Nanobody design against a Sigma 54 modulation/S30EA-like ribosomal protein from Flavobacterium

Target sequence: MQIQYNISNIGEEDQRIVERLDDLFNSNLSRFTEKITRLEVHLSDENSHKEGQNDKRCMLEARIAGVSPIAVTSQASSFDEASKIASGKLKNKLDTIFDKLKN

Starting nanobody (VHH), with both chains numbered sequentially: QVQLVESGGGLVQAGGSLRLSCTASGRTSSIYNMAWFRQAPGKEREFLATVGWSSGSPYYMDSVKGRFTISRDKGKNTVYLQMDSLKPEDTAVYYCTAEDADNPEDDYWGQGTQVTVSS

In silico complex, binder last:
């Protein structure tokens, strides 16, 4: 599984975030790593000037051979939280899609 | 179109329990995920928990882990939130959401149900 990161408006935030997210996505999506040819990860700070806002956004797009691209999005107070929520959504969506194909 | 109807909200004393229900109707065949959010007065909307529709696997934010339990009944198209050990800071409007695999741009939201926890 290839993971591609696109990060905008992250500013001076943690520069080791890619290392942590590599571990997160490979762990949480481990059952699908042979099916996902590319995972695109988009991180953005939607409204960083307001304190206490859930303004960190994560969008995941999974590319799978023979299937239309699958996307999910989330927002939270940190990129780590947003990414955890998005990875869970993607896992649930993949479970549902592959359950339909099993029949 | 999916319609979501929450129920089970109300007034409860601190330390008490409530069970929220959310029933989905309409074109529900592609729902892959259901979740609960809340919004307290003057605060941002907060994600609480989600459950995979196919797997039944839950995920909780740390703020409610150990006190709240999310579950679903596929036969009734219903998701539940069991809330135990309630605190005054749990006072909020609670919203049910559903996500559709065939229509990823349309997150469905219920009308919300008020939960008030008195000290």
């Amino acid at each position: 599984m290839q993971i591609q990161y696109n990060i905008s408006n992250i500013g001076e935030e943690d520069q080791r975030i890619v290392e942590r997210l590599d571990d997160l996505f490979n762990s949480n999506l481990s059952r699908f790593t042979e099916k996902i040819t590319r995972l695109e990860v988009h991180l953005s700070d939607e409204n960083s000037h307001k304190e206490g806002q859930n303004d960190k956004r994560c969008m995941l797009e999974a590319r799978i051979a023979g299937v239309s691209p699958i996307a999910v999005t989330s927002q939270a107070s940190s990129f780590d939280e947003a990414s955890k929520i998005a990875s869970g959504k993607l896992k649930n969506k993949l479970d549902t899609i592959f359950d339909k194909l099993k029949n | 179109q999916v319609q979501l109807v929450e129920s089970g909200g109300g007034l409860v004393q601190a330390g008490g329990s409530l069970r929220l229900s959310c029933t989905a109707s309409g074109r529900t065949s592609s729902i892959y995920n259901m979740a609960w959010f809340r919004q307290a007065p003057g605060k941002e909307r907060e994600f609480l928990a989600t459950v995979g529709w196919s797997s039944g696997s839950p995920y909780y934010m740390d703020s409610v882990k150990g006190r709240f339990t999310i579950s679903r009944d596929k036969g009734k198209n219903t998701v539940y939130l069991q809330m135990d050990s309630l605190k005054p800071e749990d006072t909020a409007v609670y919203y049910c959401t559903a996500e559709d695999a065939d229509n990823p741009e349309d997150d469905y939201w219920g009308q919300g149900t008020q939960v008030t926890v008195s000290s």

All structures and changes in binding described here were computational predictions, not laboratory measurements.

1. S29Q was predicted to leave affinity for the target about as it was. The substitution lengthened a small polar side chain in the binder's CDR1. Neither the starting design nor this variant could be placed reliably on the target, so there were no contacts to compare. The starting design remained the parent sequence.

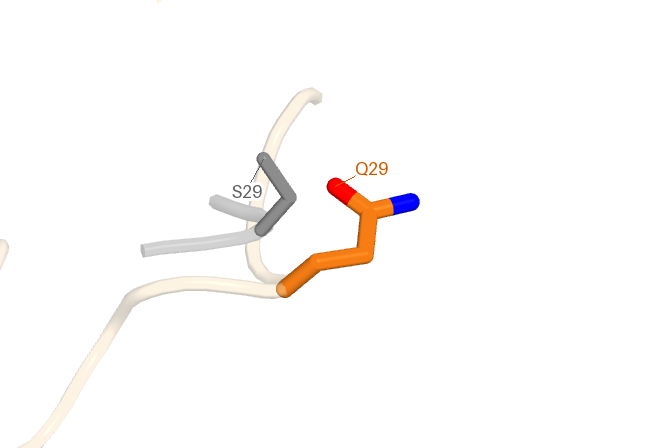
S29Q, with no target residue near enough to draw; in the close-ups, old side chains are gray, new ones orange and target residues blue. Only one of the repeated predictions is pictured each time, with dashes for its possible hydrogen bonds; the text counts only contacts that most of the models share.

2. Against the target, the Y59V variant was modelled as performing on par with the parent sequence. In CDR2, Tyr59 had no dependable contacts, whereas the smaller, branched Val59 rested against Lys84 and Ile85 on a target helix. That nonpolar contact brought no clear advantage, and the substitution was not kept.

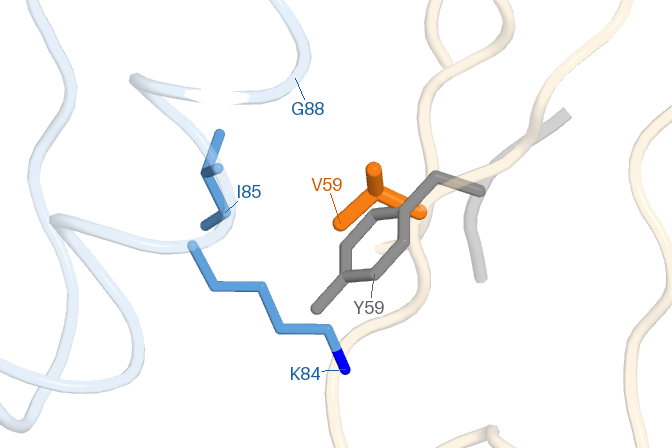
Y59V beside target Lys84, Ile85 and Gly88.

3. S29Q/Y59G seemed not to matter for predicted binding. This variant paired the CDR1 glutamine with complete removal of the side chain at binder position 59. Its placement was as uncertain as that of the parent sequence, which stayed unchanged.

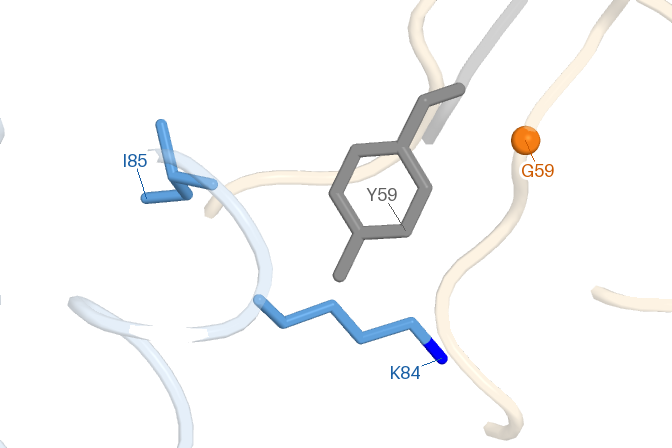
Y59G beside target Lys84 and Ile85.

4. S54P/D102K was probably a worse binder, according to the prediction. Proline constrained the CDR2 backbone, while lysine reversed a charge in CDR3. Either could have been unfavorable, but no trustworthy binding geometry was available to explain the result, and both were dropped.

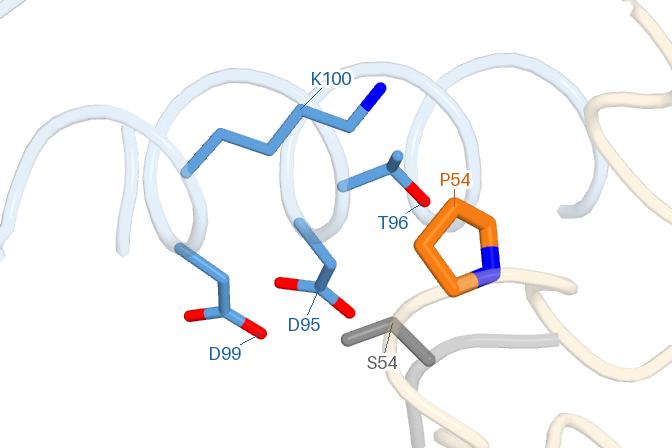
S54P beside target Asp95, Thr96, Asp99 and Lys100.

5. S30D/N33A was predicted to weaken affinity. Both substitutions lay in CDR1, one adding a negative charge and the other removing an amide capable of hydrogen bonding. The variant found no settled position on the target, so the cause remained open, and it was discarded.

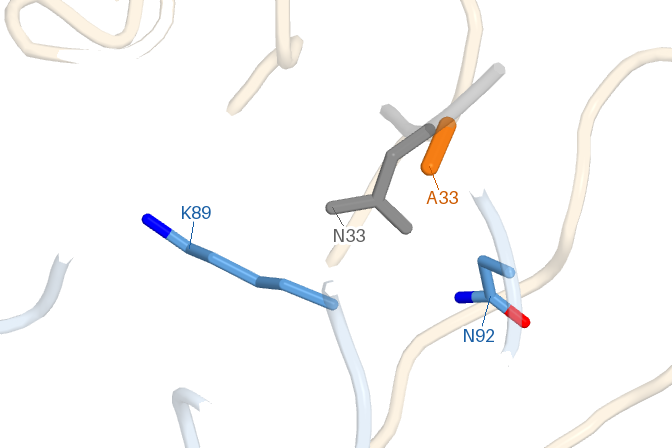
N33A beside target Lys89 and Asn92.

6. The V51Y/Y59F variant performed worse than the parent sequence in the computation. Within CDR2, it put a large aromatic ring in place of Val51 and took the hydroxyl off Tyr59. No reliable contacts emerged to distinguish the two effects, and neither substitution was retained.

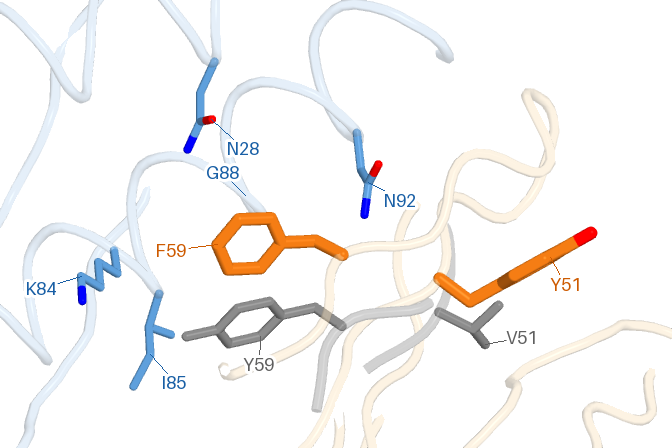
V51Y/Y59F near target Asn28, Lys84, Ile85, Gly88 and Asn92.

7. Y59W/E99W appeared to hurt predicted binding. It placed tryptophan in both CDR2 and CDR3, removing a negative charge from the latter. The added aromatic surface did not produce a well-defined complex, and the parent sequence stood.

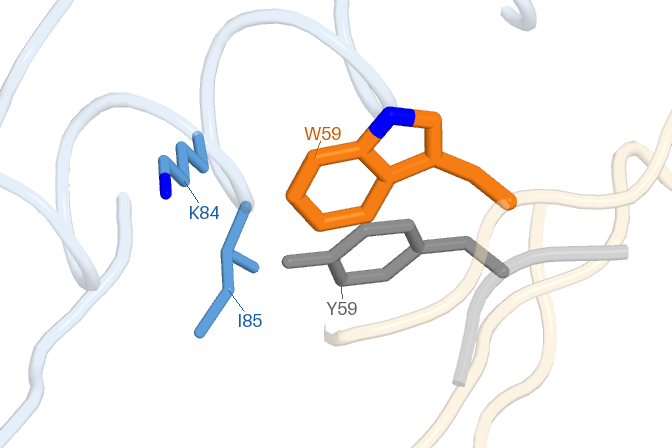
Y59W beside target Lys84 and Ile85.

8. E99W alone was also expected to be a worse binder. Contacts were again unresolved, but this variant isolated one substitution from the previous pair. Exchanging the acid at binder position 99 for a bulky neutral ring was unfavorable by itself, perhaps because of charge, size or both. It was not adopted.

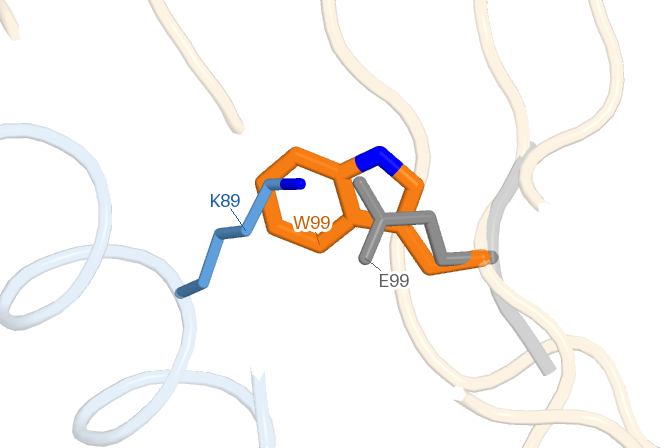
E99W beside target Lys89.

9. N33Y/E99D improved predicted affinity, and the previously uncertain complex took on a defined arrangement. Tyr33 in CDR1 lay against target Lys89 and Lys93, whose long hydrocarbon stems can accommodate an aromatic ring. Asp99 in CDR3 kept the negative charge on a shorter side chain but made no consistent target contact. Because the substitutions arrived together, neither could be given the credit. This variant became the parent sequence.

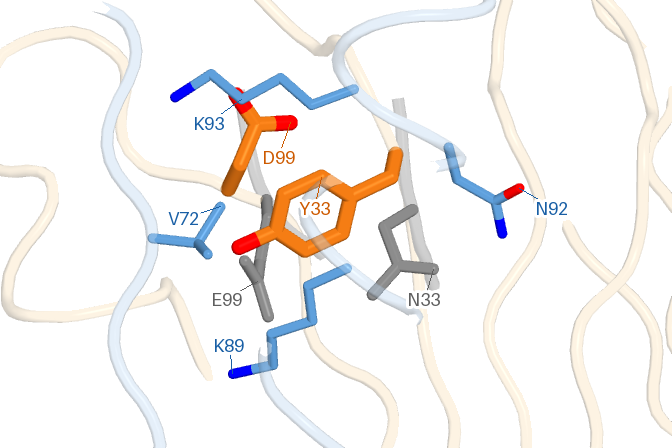
N33Y/E99D near target Val72, Lys89, Asn92 and Lys93.

10. Against the target, T50I/S57R was computed to perform far worse than the parent sequence. The CDR2 residues Thr50 and Ser57 had each formed a backbone-mediated hydrogen bond with target Asn92. With isoleucine and arginine in their places, the binder could no longer be positioned reliably. The larger side chains may have crowded this close approach to the helix, and arginine may have been repelled by its lysines. Both were rejected.

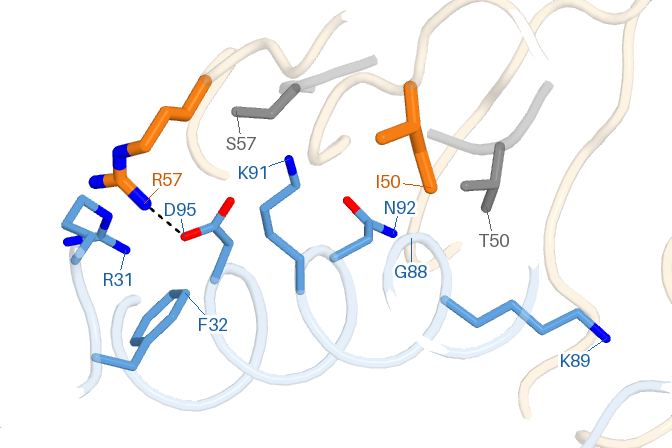
T50I/S57R near target Gly88, Lys89, Lys91, Asn92 and Asp95.

11. Y33N/P104L seemed to help binding in the model. Restoring Asn33 exchanged the tyrosine's packing against target Lys89 and Lys93 for a hydrogen bond to Asn92. In CDR3, Pro104 had touched Ala71 and made a backbone hydrogen bond to Thr73 on a target strand. Leu104 kept that bond and spread its side chain across Ala71, Val72 and Thr73, plausibly covering more nonpolar surface.

The interface also shifted elsewhere. Binder Tyr32 gave up a backbone hydrogen bond to target Thr96 and contact with Ile97, settling against Lys89 and Asn92. In the framework, Phe37 gained contact with target Ile85, while Glu44 lost its packing against Asn54. The gain could not be assigned to either substitution alone. The new parent sequence differed from the start by E99D/P104L.

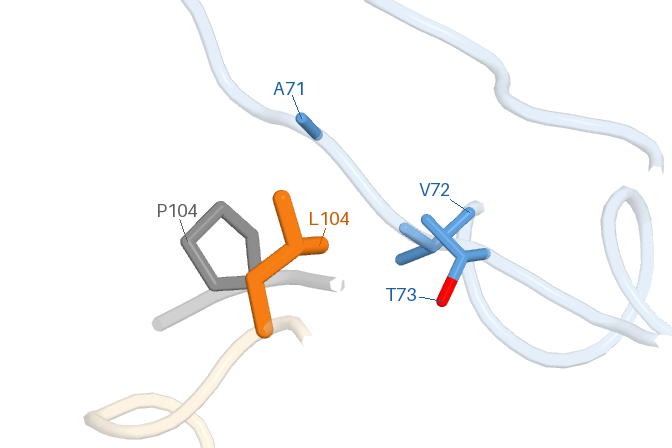
P104L beside target Ala71, Val72 and Thr73.

12. A101L was probably a better binder, judging by the prediction. Ala101 in CDR3 had only grazed target Lys93, whereas Leu101 reached Lys93, Thr96 and Ile97. The lysine stem, threonine methyl group and isoleucine offered a nonpolar patch on the helix that alanine was presumably too short to cover. Here the gain belonged to a single substitution, which joined the parent sequence.

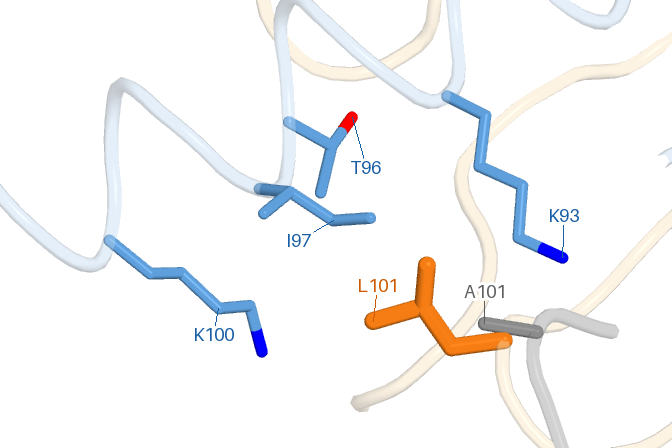
A101L beside target Lys93, Thr96, Ile97 and Lys100.

13. Y59F/L101E weakened predicted affinity. Phe59 leaned on target Lys84 much as Tyr59 had. Glu101 formed a salt bridge with target Lys100 but lost the leucine's contacts with Lys93, Thr96 and Ile97. An exposed charge pair may have been poor compensation for that packing, although the missing Tyr59 hydroxyl could also have contributed. The parent sequence was kept.

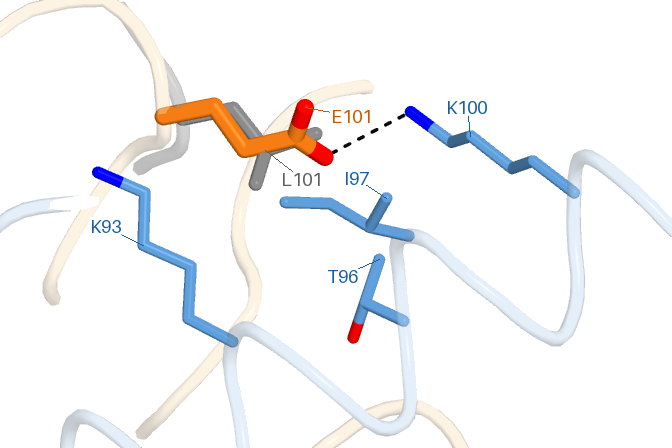
L101E beside target Lys93, Thr96, Ile97 and Lys100.

14. The Y32S/S57A variant was modelled as performing far worse than the parent sequence. Tyr32 in CDR1 had stretched along target Lys89, Asn92, Lys93 and Thr96, and Ser57 in CDR2 had been hydrogen-bonded to Lys91. Removing the ring from one and the hydroxyl from the other left no dependable binding arrangement. Either loss might have been responsible, and the variant was dropped.

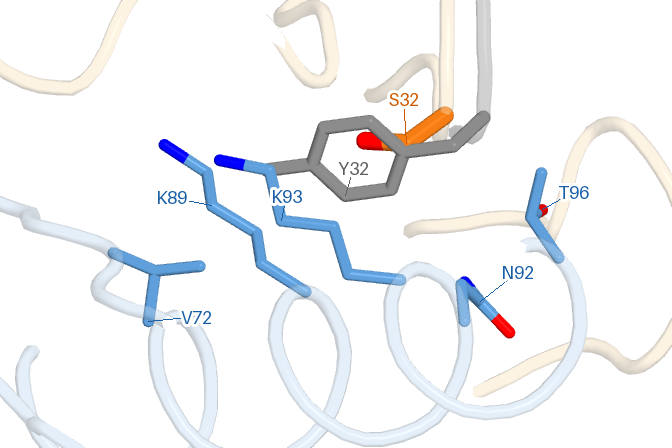
Y32S beside target Val72, Lys89, Asn92, Lys93 and Thr96.

15. S29E/D99W appeared to hurt predicted binding severely. Binder Ser29 had only brushed target Lys100, and Glu29 found no lasting partner. Binder Asp99 by now both lay against target Lys89 and formed a salt bridge with it. Trp99 touched Ile85 and Lys89 but could not pair with the charge, and the hydrogen bond from binder Ser57 to target Lys91 also disappeared. Although S29E may have contributed, the result agreed with E99W alone in suggesting that an acid suited this position better than a large ring. Neither substitution was kept.

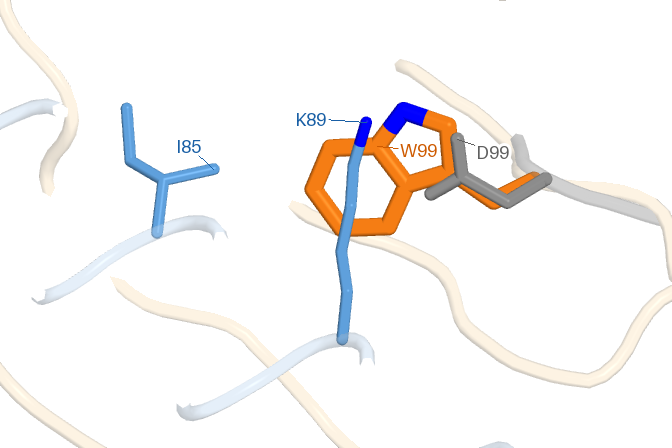
D99W beside target Ile85 and Lys89.

16. Y59V, on the current parent sequence, was expected to be a worse binder. Valine preserved the tyrosine's contact with target Lys84, and that lysine also gained a backbone hydrogen bond with binder Tyr60 and a salt bridge with binder Asp62. These contacts did not explain the decline. The same substitution had been neutral in the starting design, so its effect evidently depended on the surrounding sequence. Tyr59 stayed.

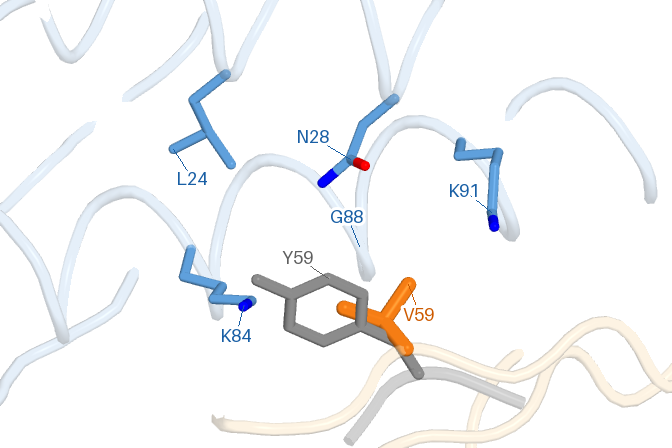
Y59V near target Leu24, Asn28, Lys84, Gly88 and Lys91.

17. Y32Q/S57N sharply weakened predicted affinity. The variant lacked a reliable placement, so neither the packing of Tyr32 along the target helix nor the hydrogen bond from Ser57 to target Lys91 had a clear replacement. Both new amides could form hydrogen bonds in principle, but glutamine lacked the ring's broad face and asparagine was bulkier than serine. Their effects could not be separated, and both were discarded.

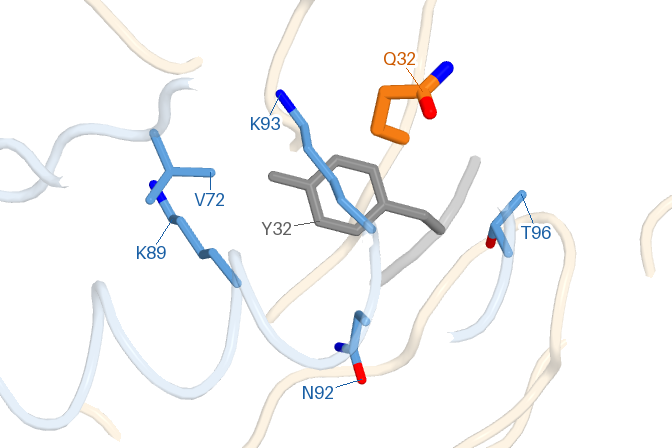
Y32Q beside target Val72, Lys89, Asn92, Lys93 and Thr96.

18. Against the target, Y32V performed far worse than the parent sequence in the prediction. This time, replacing the CDR1 tyrosine alone was enough to leave the complex undefined. Valine was hydrophobic but probably too short to span target Lys89, Asn92, Lys93 and Thr96. Together with the serine and glutamine variants, this suggested that the site needed the size and shape of the ring. Tyr32 was retained.

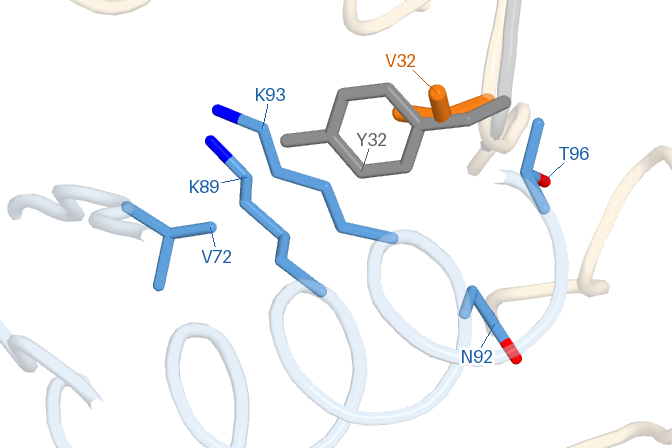
Y32V laid onto the earlier design's pose, beside target Val72, Lys89, Asn92, Lys93 and Thr96.

19. S54I seemed to make little difference to modelled binding. Ser54 in CDR2 had touched target Thr96 and hydrogen-bonded to the target's Asp99. Ile54 lay against both residues without that bond, while binder Glu44 lost contact with target Gln53. Added packing may have roughly offset the losses, and the parent sequence was left unchanged.

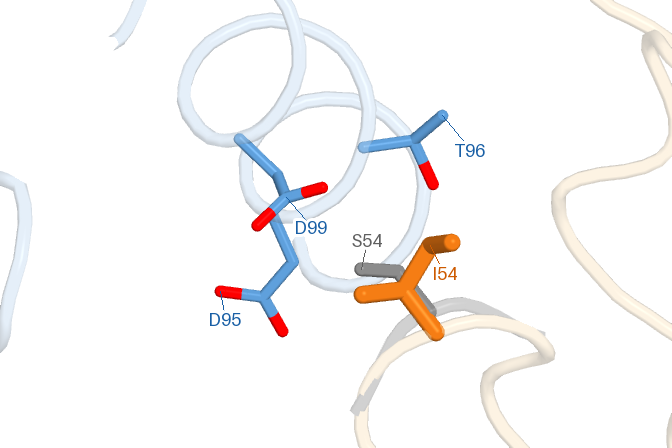
S54I beside target Asp95, Thr96 and Asp99.

The best design overall was the one from variant 12, carrying E99D/A101L/P104L relative to the start, with all three substitutions in CDR3. It was predicted to bind far better than the starting nanobody and had a confidently modelled interface.

Final sequence: QVQLVESGGGLVQAGGSLRLSCTASGRTSSIYNMAWFRQAPGKEREFLATVGWSSGSPYYMDSVKGRFTISRDKGKNTVYLQMDSLKPEDTAVYYCTADDLDNLEDDYWGQGTQVTVSS

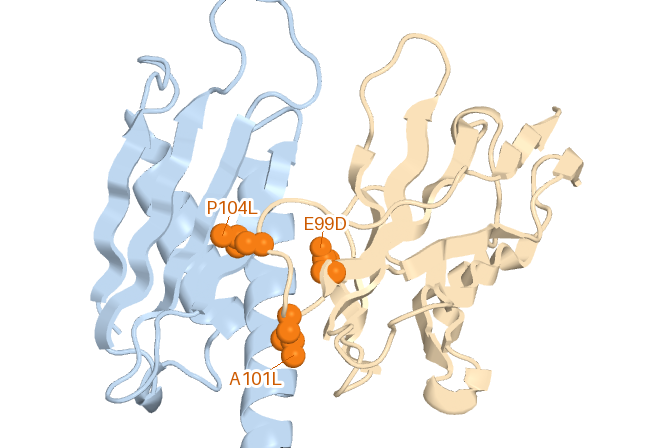
The whole final complex, with the target pale blue, the binder pale orange and the side chains that differ from the start shown as orange spheres.

The predictions favored a binder that covered the target's lysine-rich helix from Glu81 to Ile97 with both nonpolar surface and well-placed acids. The clearest preferences were for the broad tyrosine ring at binder position 32, against Lys89, Asn92, Lys93 and Thr96, and for leucine at 101, against Lys93, Thr96 and Ile97. Tyrosine was also preferred to valine at 59, beside Lys84. Binder Asp99 and Asp107 paired with target Lys89, while the small polar Asn33 and Ser57 hydrogen-bonded to Asn92 and Lys91. On the target's strands, binder Leu104 covered Ala71 to Thr73 and Glu105 paired with Arg57. Asn33, Ser57, Asp99 and Leu104 were supported only by combined variants, so their individual value was less certain.

The framework contributed too, although its contacts were never tested by substitution. Binder Phe37, Phe47 and Met61 supplied nonpolar surface around target Glu81, Lys84 and Ile85, while Glu44 and Arg45 met the loop at Asn54. Binder position 54 in CDR2 was more permissive, accepting serine or isoleucine.

The predictions argued against shrinking Tyr32 or placing tryptophan at binder position 99. More tentatively, they disfavored an acid in place of Leu101 and changes to Thr50 or Ser57. Overall, they favored filling the nonpolar patches within reach of CDR3 while preserving the aromatic CDR1 contact and the polar contacts around it.